A small helical binder on an MqsA-family antitoxin

A tryptophan near the end of a strand gives this target site its character: a broad aromatic surface, with a histidine, a tyrosine and an arginine just before it and a helix close by. What should a small protein place against such a surface? The target is an MqsA-family antitoxin from a Chloroflexota bacterium, and antitoxins of this kind neutralize a partner toxin. The binder is an 89-residue minibinder with three helices.

Target, MqsA-family antitoxin: MDTQEEKMMSCSFCGGELEERLVQHEYRWEGKLFVFEDIPARVCRQCGEKYFDAKVVKAMERAVLCQLKPKRILQVPLFSYSEVAVA
Binder, starting design: SNAFFGFSENPTEEEKDIAYGFLYTLTLDAIGIDDEEASAILRAVLEEGEIELTPEVFRKLNEALVKLKRRGRKYSAEEVYEVLKRALQ

The predicted pose of the binder on its target:
Amino acid sequence: MDTQEEKMMSCSFCGGELEERLVQHEYRWEGKLFVFEDIPARVCRQCGEKYFDAKVVKAMERAVLCQLKPKRILQVPLFSYSEVAVA
Amino acid sequence: SNAFFGFSENPTEEEKDIAYGFLYTLTLDAIGIDDEEASAILRAVLEEGEIELTPEVFRKLNEALVKLKRRGRKYSAEEVYEVLKRALQ
Repeated sequence: MDTQEEKMMSCSFCGGELEERLVQHEYRWEGKLFVFEDIPARVCRQCGEKYFDAKVVKAMERAVLCQLKPKRILQVPLFSYSEVAVA
Repeated sequence: SNAFFGFSENPTEEEKDIAYGFLYTLTLDAIGIDDEEASAILRAVLEEGEIELTPEVFRKLNEALVKLKRRGRKYSAEEVYEVLKRALQ
């Protein structure tokens, strides 16, 4: 029985199978929001949890800390709940 | 419970890279959404504590973070840090 082939391939939360996909990640630092697209991740087919290798995490961190020029700036609507709730 | 298999007894750099990434994702999940806080927690636990990411260390931290997930709420960075430090004692 070949048990070593299954290491690092199961979701920590639910035991589901992981598949490699490109995903989007909303990265938060000092109250600012950064959006990364086409991030390689291992994604659980069962629960959808996304796992990033350390080199990927470090690349995102470096982009933010070194203030690399973004592809573009996104404008994101901000709402207060009191303004959208029915009084 | 924990369905993630640990990495090999002589882990490659790639295996350690993957294992660290799992801890990052689990830590971020525990605190909610703040990547700066997740990174700071792991740096404090592993680098500041001079802890090598061995299979045993990974298992202890992974189990602790999975237990936090089961509690169904989010935690402060200090709470998560203390949980991880205790898991290594």

No laboratory test stands behind what follows: structures and effects on binding alike are a model's predictions.

In the starting design, helix 1 of the binder runs past the target's Asp53, Ala54, Lys55 and Tyr51. The start of helix 2 meets the strand that holds His25, Tyr27, Arg28 and Trp29, and helix 3 reaches Ser12 and Phe13. Each variant below is compared with the working design, the best one so far.

What happens with arginine in place of Glu15 and tryptophan in place of Ile18, both on helix 1? Glu15 has no steady target contact, while Ile18 packs against the target's Arg42. The pair is predicted to bind worse, so the working design stays as it is. Trp18 keeps Arg42 and adds Met8, but binder residues Leu26 and Val66 lose Ser12. The larger ring may disturb its surroundings, though the two changes are not separated.

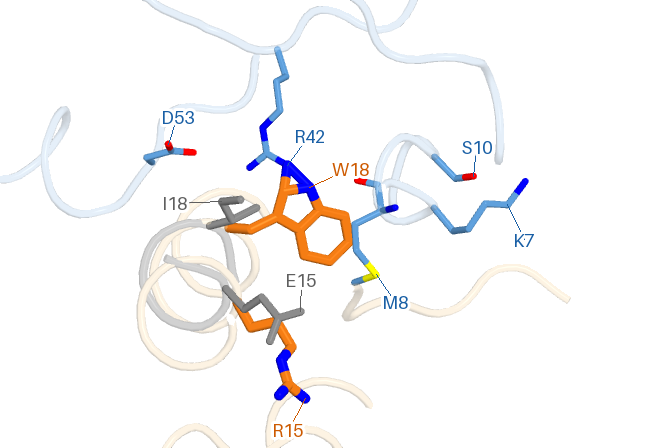
Tryptophan in place of Ile18 and arginine in place of Glu15, old side chains gray and new ones orange, near the target's Met8 and Arg42 in blue. The close-ups each come from a single predicted structure, whose polar contacts are dashed; the text follows the consensus of the predictions, so the two can differ.

Can lysine in place of Asp17 serve on helix 1? Asp17 forms a salt bridge with the target's Lys55, hydrogen-bonds to that residue's backbone, and pairs backbone to backbone with Ala54. The change is strongly disfavored by the calculation and is not kept. The model finds no reliable placement for the variant. A likely reason is charge: a lysine here would face Lys55 with the same sign.

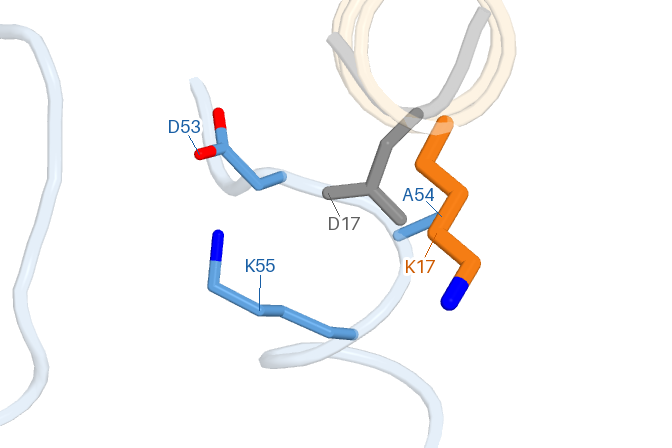
Lysine in place of Asp17, laid onto the earlier design's pose, near the target's Asp53, Ala54 and Lys55.

Does tyrosine in place of Asn62, on helix 3, suit the target's Ser12? Asn62 hydrogen-bonds to that serine. By the score the variant is far inferior, and asparagine remains. Tyr62 keeps the hydrogen bond and also packs against Ser12, while Val66 lets go of it. The bulk of the ring is a possible cause, but the contacts alone do not account for so large a loss.

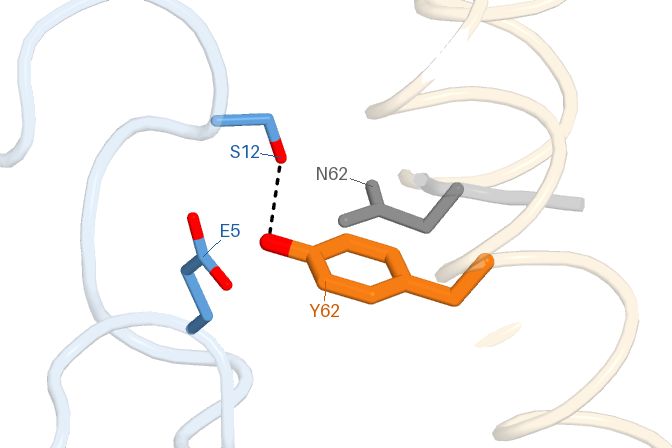
Tyrosine in place of Asn62, near the target's Glu5 and Ser12.

What follows from glutamate in place of Phe4, in the loop before helix 1, together with phenylalanine in place of Tyr24 on that helix? Phe4 packs against the target's Ser12, and Tyr24 against Val57. Together the changes are predicted to destabilize the complex severely, and neither is kept. No dependable pose emerges, so there are no new contacts to read, and this pair cannot say which change matters.

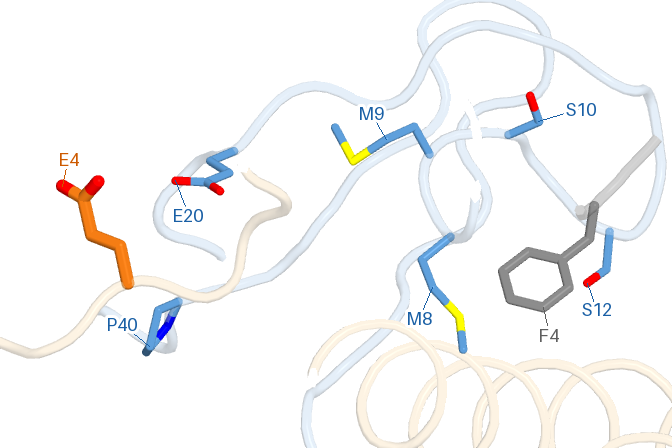
Glutamate in place of Phe4, laid onto the earlier design's pose, near the target's Met8, Met9, Ser10 and Ser12.

How does the Trp29 region receive phenylalanine in place of both Asp34 and Glu36? Asp34 hardly meets the target. Glu36, at the start of helix 2, packs on Trp29, hydrogen-bonds to the backbone of Glu30 despite the like charge, and pairs backbone to backbone with Arg28. The score barely moves, and the working design is unchanged. Phe36 still packs on Trp29 and adds Glu61 and Leu65, but the hydrogen bonds go. Probably the apolar gain and the polar loss roughly cancel.

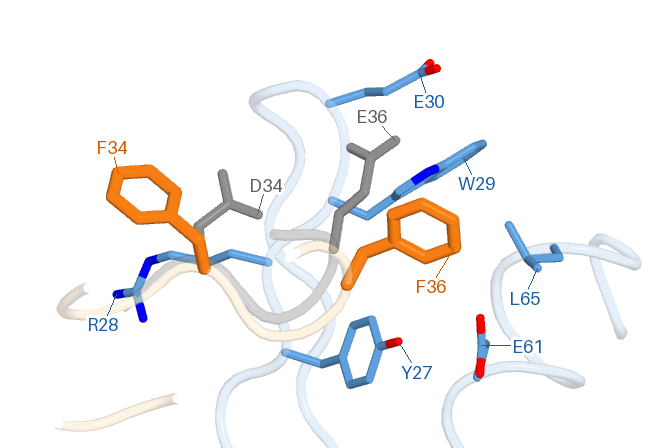
Phenylalanine in place of Glu36 and of Asp34, near the target's Arg28, Trp29, Glu61 and Leu65.

Is leucine in place of Phe22 a fair exchange on helix 1? Phe22 packs against the target's Leu18 and Tyr51. The variant is predicted to bind far worse, and Phe22 stays. Leu22 keeps Tyr51 but loses Leu18, and nearby Thr25 trades its hydrogen bond to the backbone of Lys50 for one to Phe52. The loss may reflect this wider shift as much as the smaller side chain.

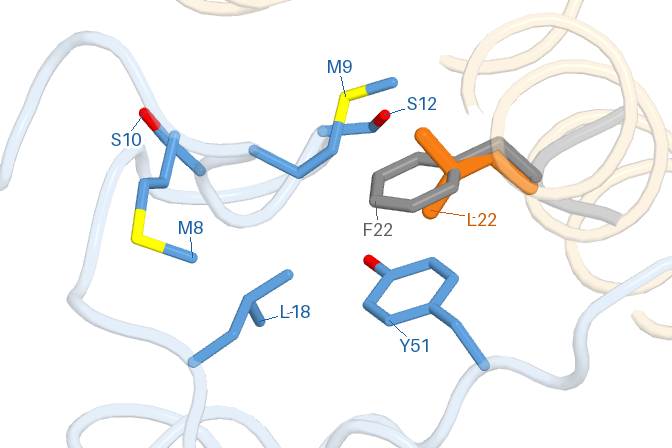
Leucine in place of Phe22, near the target's Leu18 and Tyr51.

What does an uncharged ring do at position 17, with phenylalanine in place of Asp17? The aspartate's ties to Ala54 and Lys55 are again at stake. The calculation disfavors this change heavily, and Asp17 remains. As with lysine, the model settles on no trustworthy pose. Both replacements remove the negative charge that pairs with Lys55, which plausibly explains both results.

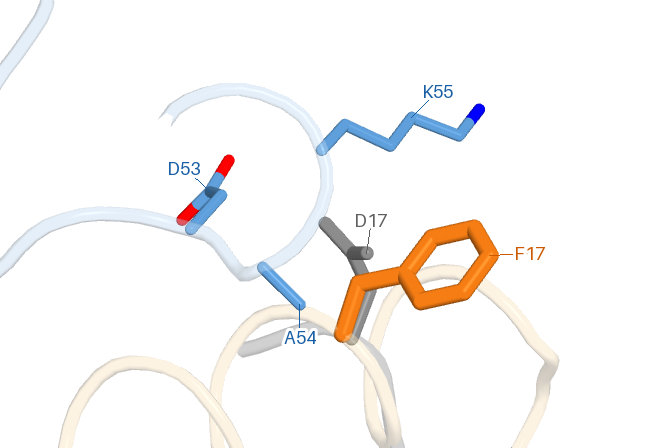
Phenylalanine in place of Asp17, near the target's Asp53, Ala54 and Lys55.

Is there room for leucine in place of Gly21, also on helix 1? Glycine only grazes the target's Phe52, Asp53 and Ala54. The change is predicted to destabilize the complex strongly and is dropped. Leu21 packs against Tyr27, Trp29, Glu61, Val64 and Leu65, but only because the binder sits differently. The side chain is probably too large for the original arrangement.

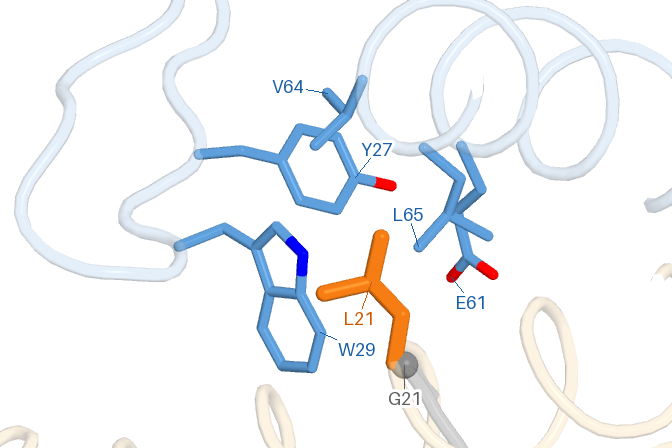
Leucine in place of Gly21, with the old binder laid onto the new pose, near the target's Tyr27, Trp29, Glu61, Val64 and Leu65.

What does glutamate in place of Phe4 do on its own? The phenylalanine's one listed contact is the target's Ser12. The score is essentially level, so Phe4 stays. Glu4 has no steady contact, which suggests that the original one contributes little. It also points to the Tyr24 change, or to the combination, as the source of the earlier large loss.

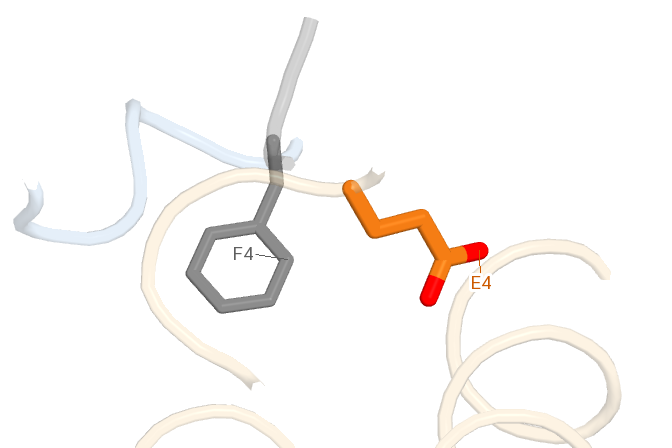
Glutamate in place of Phe4, with the old binder laid onto the new pose and no target residue close enough to be drawn.

And valine in place of Phe22, where the aromatic ring meets Leu18 and Tyr51? This variant is superior by the score, and Val22 is carried forward. Valine keeps Tyr51 and loses Leu18, just as leucine does. Here, though, Leu26 moves onto Tyr51 and Arg70 packs on Phe13. Those neighboring contacts may help, but the direct ones do not explain why valine and leucine differ so sharply.

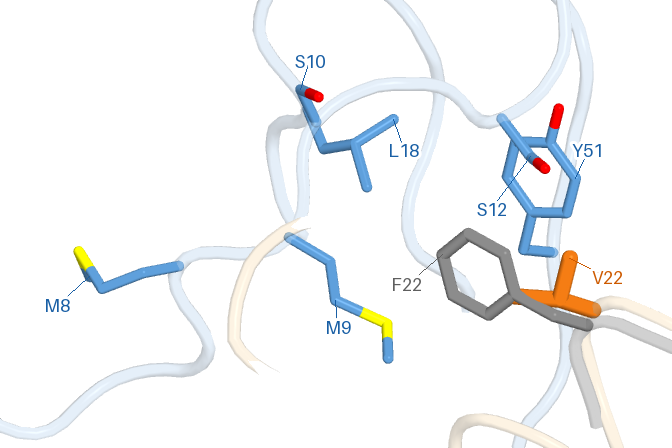
Valine in place of Phe22, near the target's Leu18 and Tyr51.

What becomes of helix 1 with alanine in place of Leu28 and glutamate in place of Asp29? Leu28 just reaches the target's His25, and Asp29 lies near the like-charged Glu49. The pair is predicted to bind far worse, and both original residues stay. Glu29 still faces Glu49, Leu26 loses Tyr51 and Ile33 loses Arg28, even as Arg43 gains a salt bridge with Glu61. These shifts do not clearly explain the size of the drop, nor which change causes it.

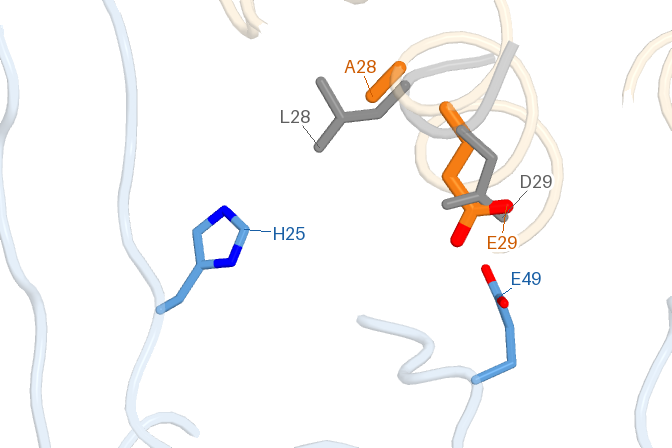
Glutamate in place of Asp29 and alanine in place of Leu28, near the target's His25 and Glu49.

Would a charge serve at position 18, with aspartate in place of Ile18? In the working design Ile18 packs against the target's Met9 and Arg42. The variant is far inferior by the score, and isoleucine remains. Asp18 comes close to Asp53, a like charge, and Asp17 loses its contacts with Lys55. Repulsion and the loss of an apolar side chain are both likely contributors.

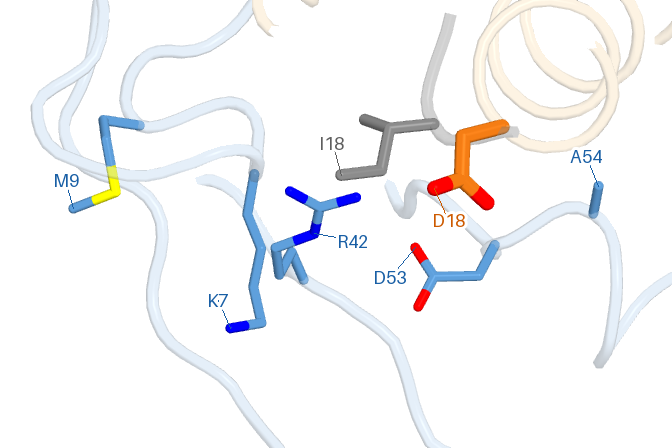
Aspartate in place of Ile18, near the target's Met9, Arg42 and Asp53.

Does leucine in place of Gly21 fare differently alongside lysine in place of Asn62? Gly21 skims Phe52, Asp53 and Ala54, and Asn62 hydrogen-bonds to Ser12. The calculation strongly disfavors the pair, and neither change is adopted. The model offers no reliable pose. Leucine at position 21 is costly by itself, so the crowding may recur here, while the effect of Lys62 stays unknown.

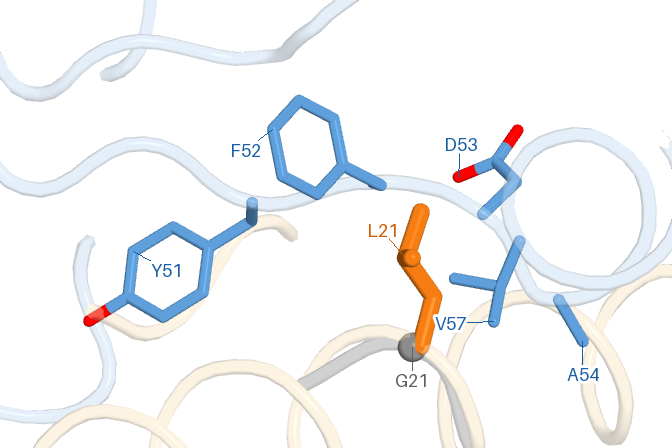
Leucine in place of Gly21, laid onto the earlier design's pose, near the target's Phe52, Asp53 and Ala54.

What can leucine in place of Ser39 do on helix 2? The serine scarcely meets the target's Trp29. The change is predicted to stabilize the complex, and Leu39 joins the working design. It packs against Val57 and Glu61, while Arg43 gains a salt bridge with Glu61. The likely benefit is an apolar side chain meeting Val57 where a small polar one made little contact.

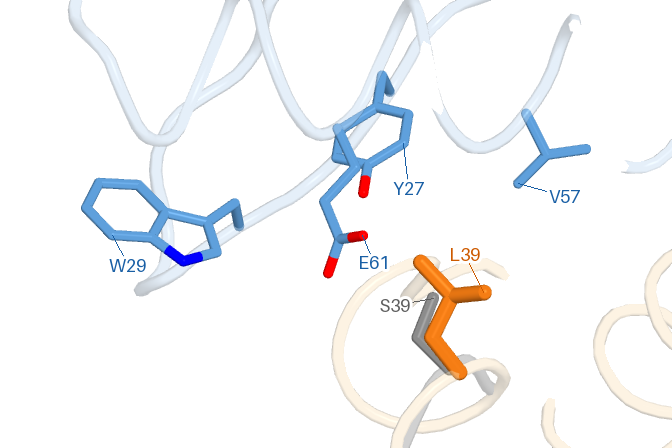
Leucine in place of Ser39, near the target's Trp29, Val57 and Glu61.

How do tryptophan in place of Tyr20, on helix 1, and glycine in place of Ile33, in the loop before helix 2, work together? Tyr20 packs on the target's Ala54, and Ile33 on Arg28. The pair is favored by the calculation, and both changes are carried forward. Trp20 keeps Ala54 and adds Val57, whereas Gly33 only brushes Arg28. The larger aromatic surface may be what helps, but the two effects are not separated.

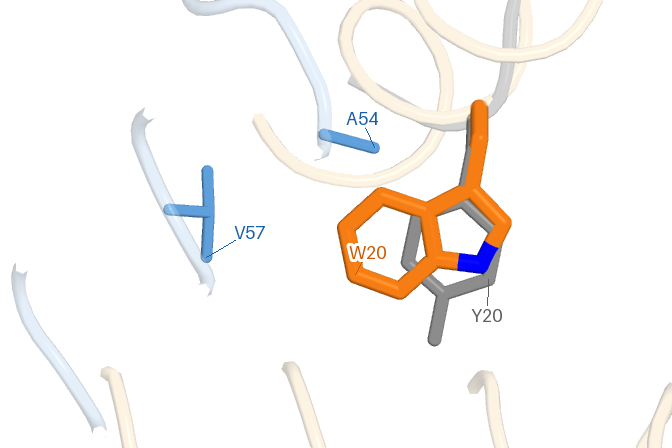
Tryptophan in place of Tyr20, near the target's Ala54 and Val57.

What does reversing a charge do on helix 3, with aspartate in place of Arg70? The arginine packs against the target's Phe13. The prediction is about even, and Arg70 stays. Asp70 makes no steady contact, and Lys69 loses its salt bridge with Glu49, but Leu26 and Asp29 now pack on Phe13. Those gains may offset the losses.

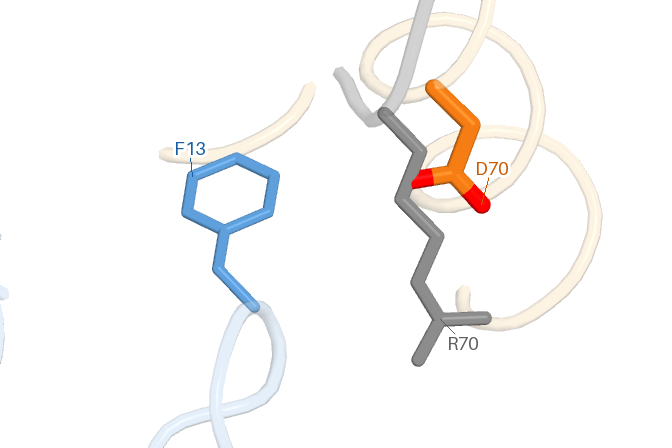
Aspartate in place of Arg70, near the target's Phe13.

The best design overall therefore carries Trp20, Val22, Gly33 and Leu39, and it is predicted to bind far better than the starting design.

Binder, final design: SNAFFGFSENPTEEEKDIAWGVLYTLTLDAIGGDDEEALAILRAVLEEGEIELTPEVFRKLNEALVKLKRRGRKYSAEEVYEVLKRALQ

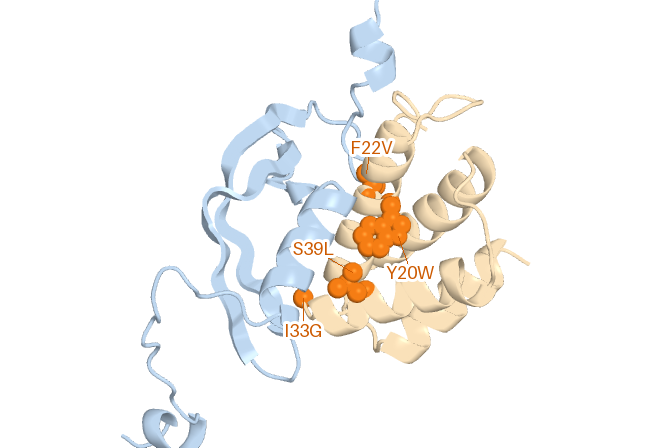
The whole final complex, target pale blue and binder pale orange, with the side chains that differ from the start as orange spheres.

What does this target want from a binder? The predictions favor an acid at position 17, beside Lys55 and the backbone of the target's helix; lysine and phenylalanine both fail there. Position 18 favors a mid-sized apolar side chain near Met9 and Arg42: aspartate is costly, and tryptophan loses ground, though only in company with another change. Glycine suits position 21, where leucine displaces the binder.

Facing Tyr51, position 22 favors valine over phenylalanine and, above all, over leucine, for reasons the contacts leave open. Around Val57, apolar surface appears welcome: leucine at position 39 is supported on its own, tryptophan at position 20 only together with Gly33. Keeping Tyr24 is prudent but not proven. Asparagine at position 62 suits Ser12 better than tyrosine does.

Along the strand, Asp35 and Glu36 hold Arg28 through backbone hydrogen bonds. Asp35 is untested, while position 36 seems to tolerate phenylalanine when position 34 changes too. Positions 4 and 70 also look forgiving. The things to avoid are a lost negative charge near Lys55, a new one near Asp53, and bulk at Gly21. Leu28 and Asp29 are best left alone until each is examined separately.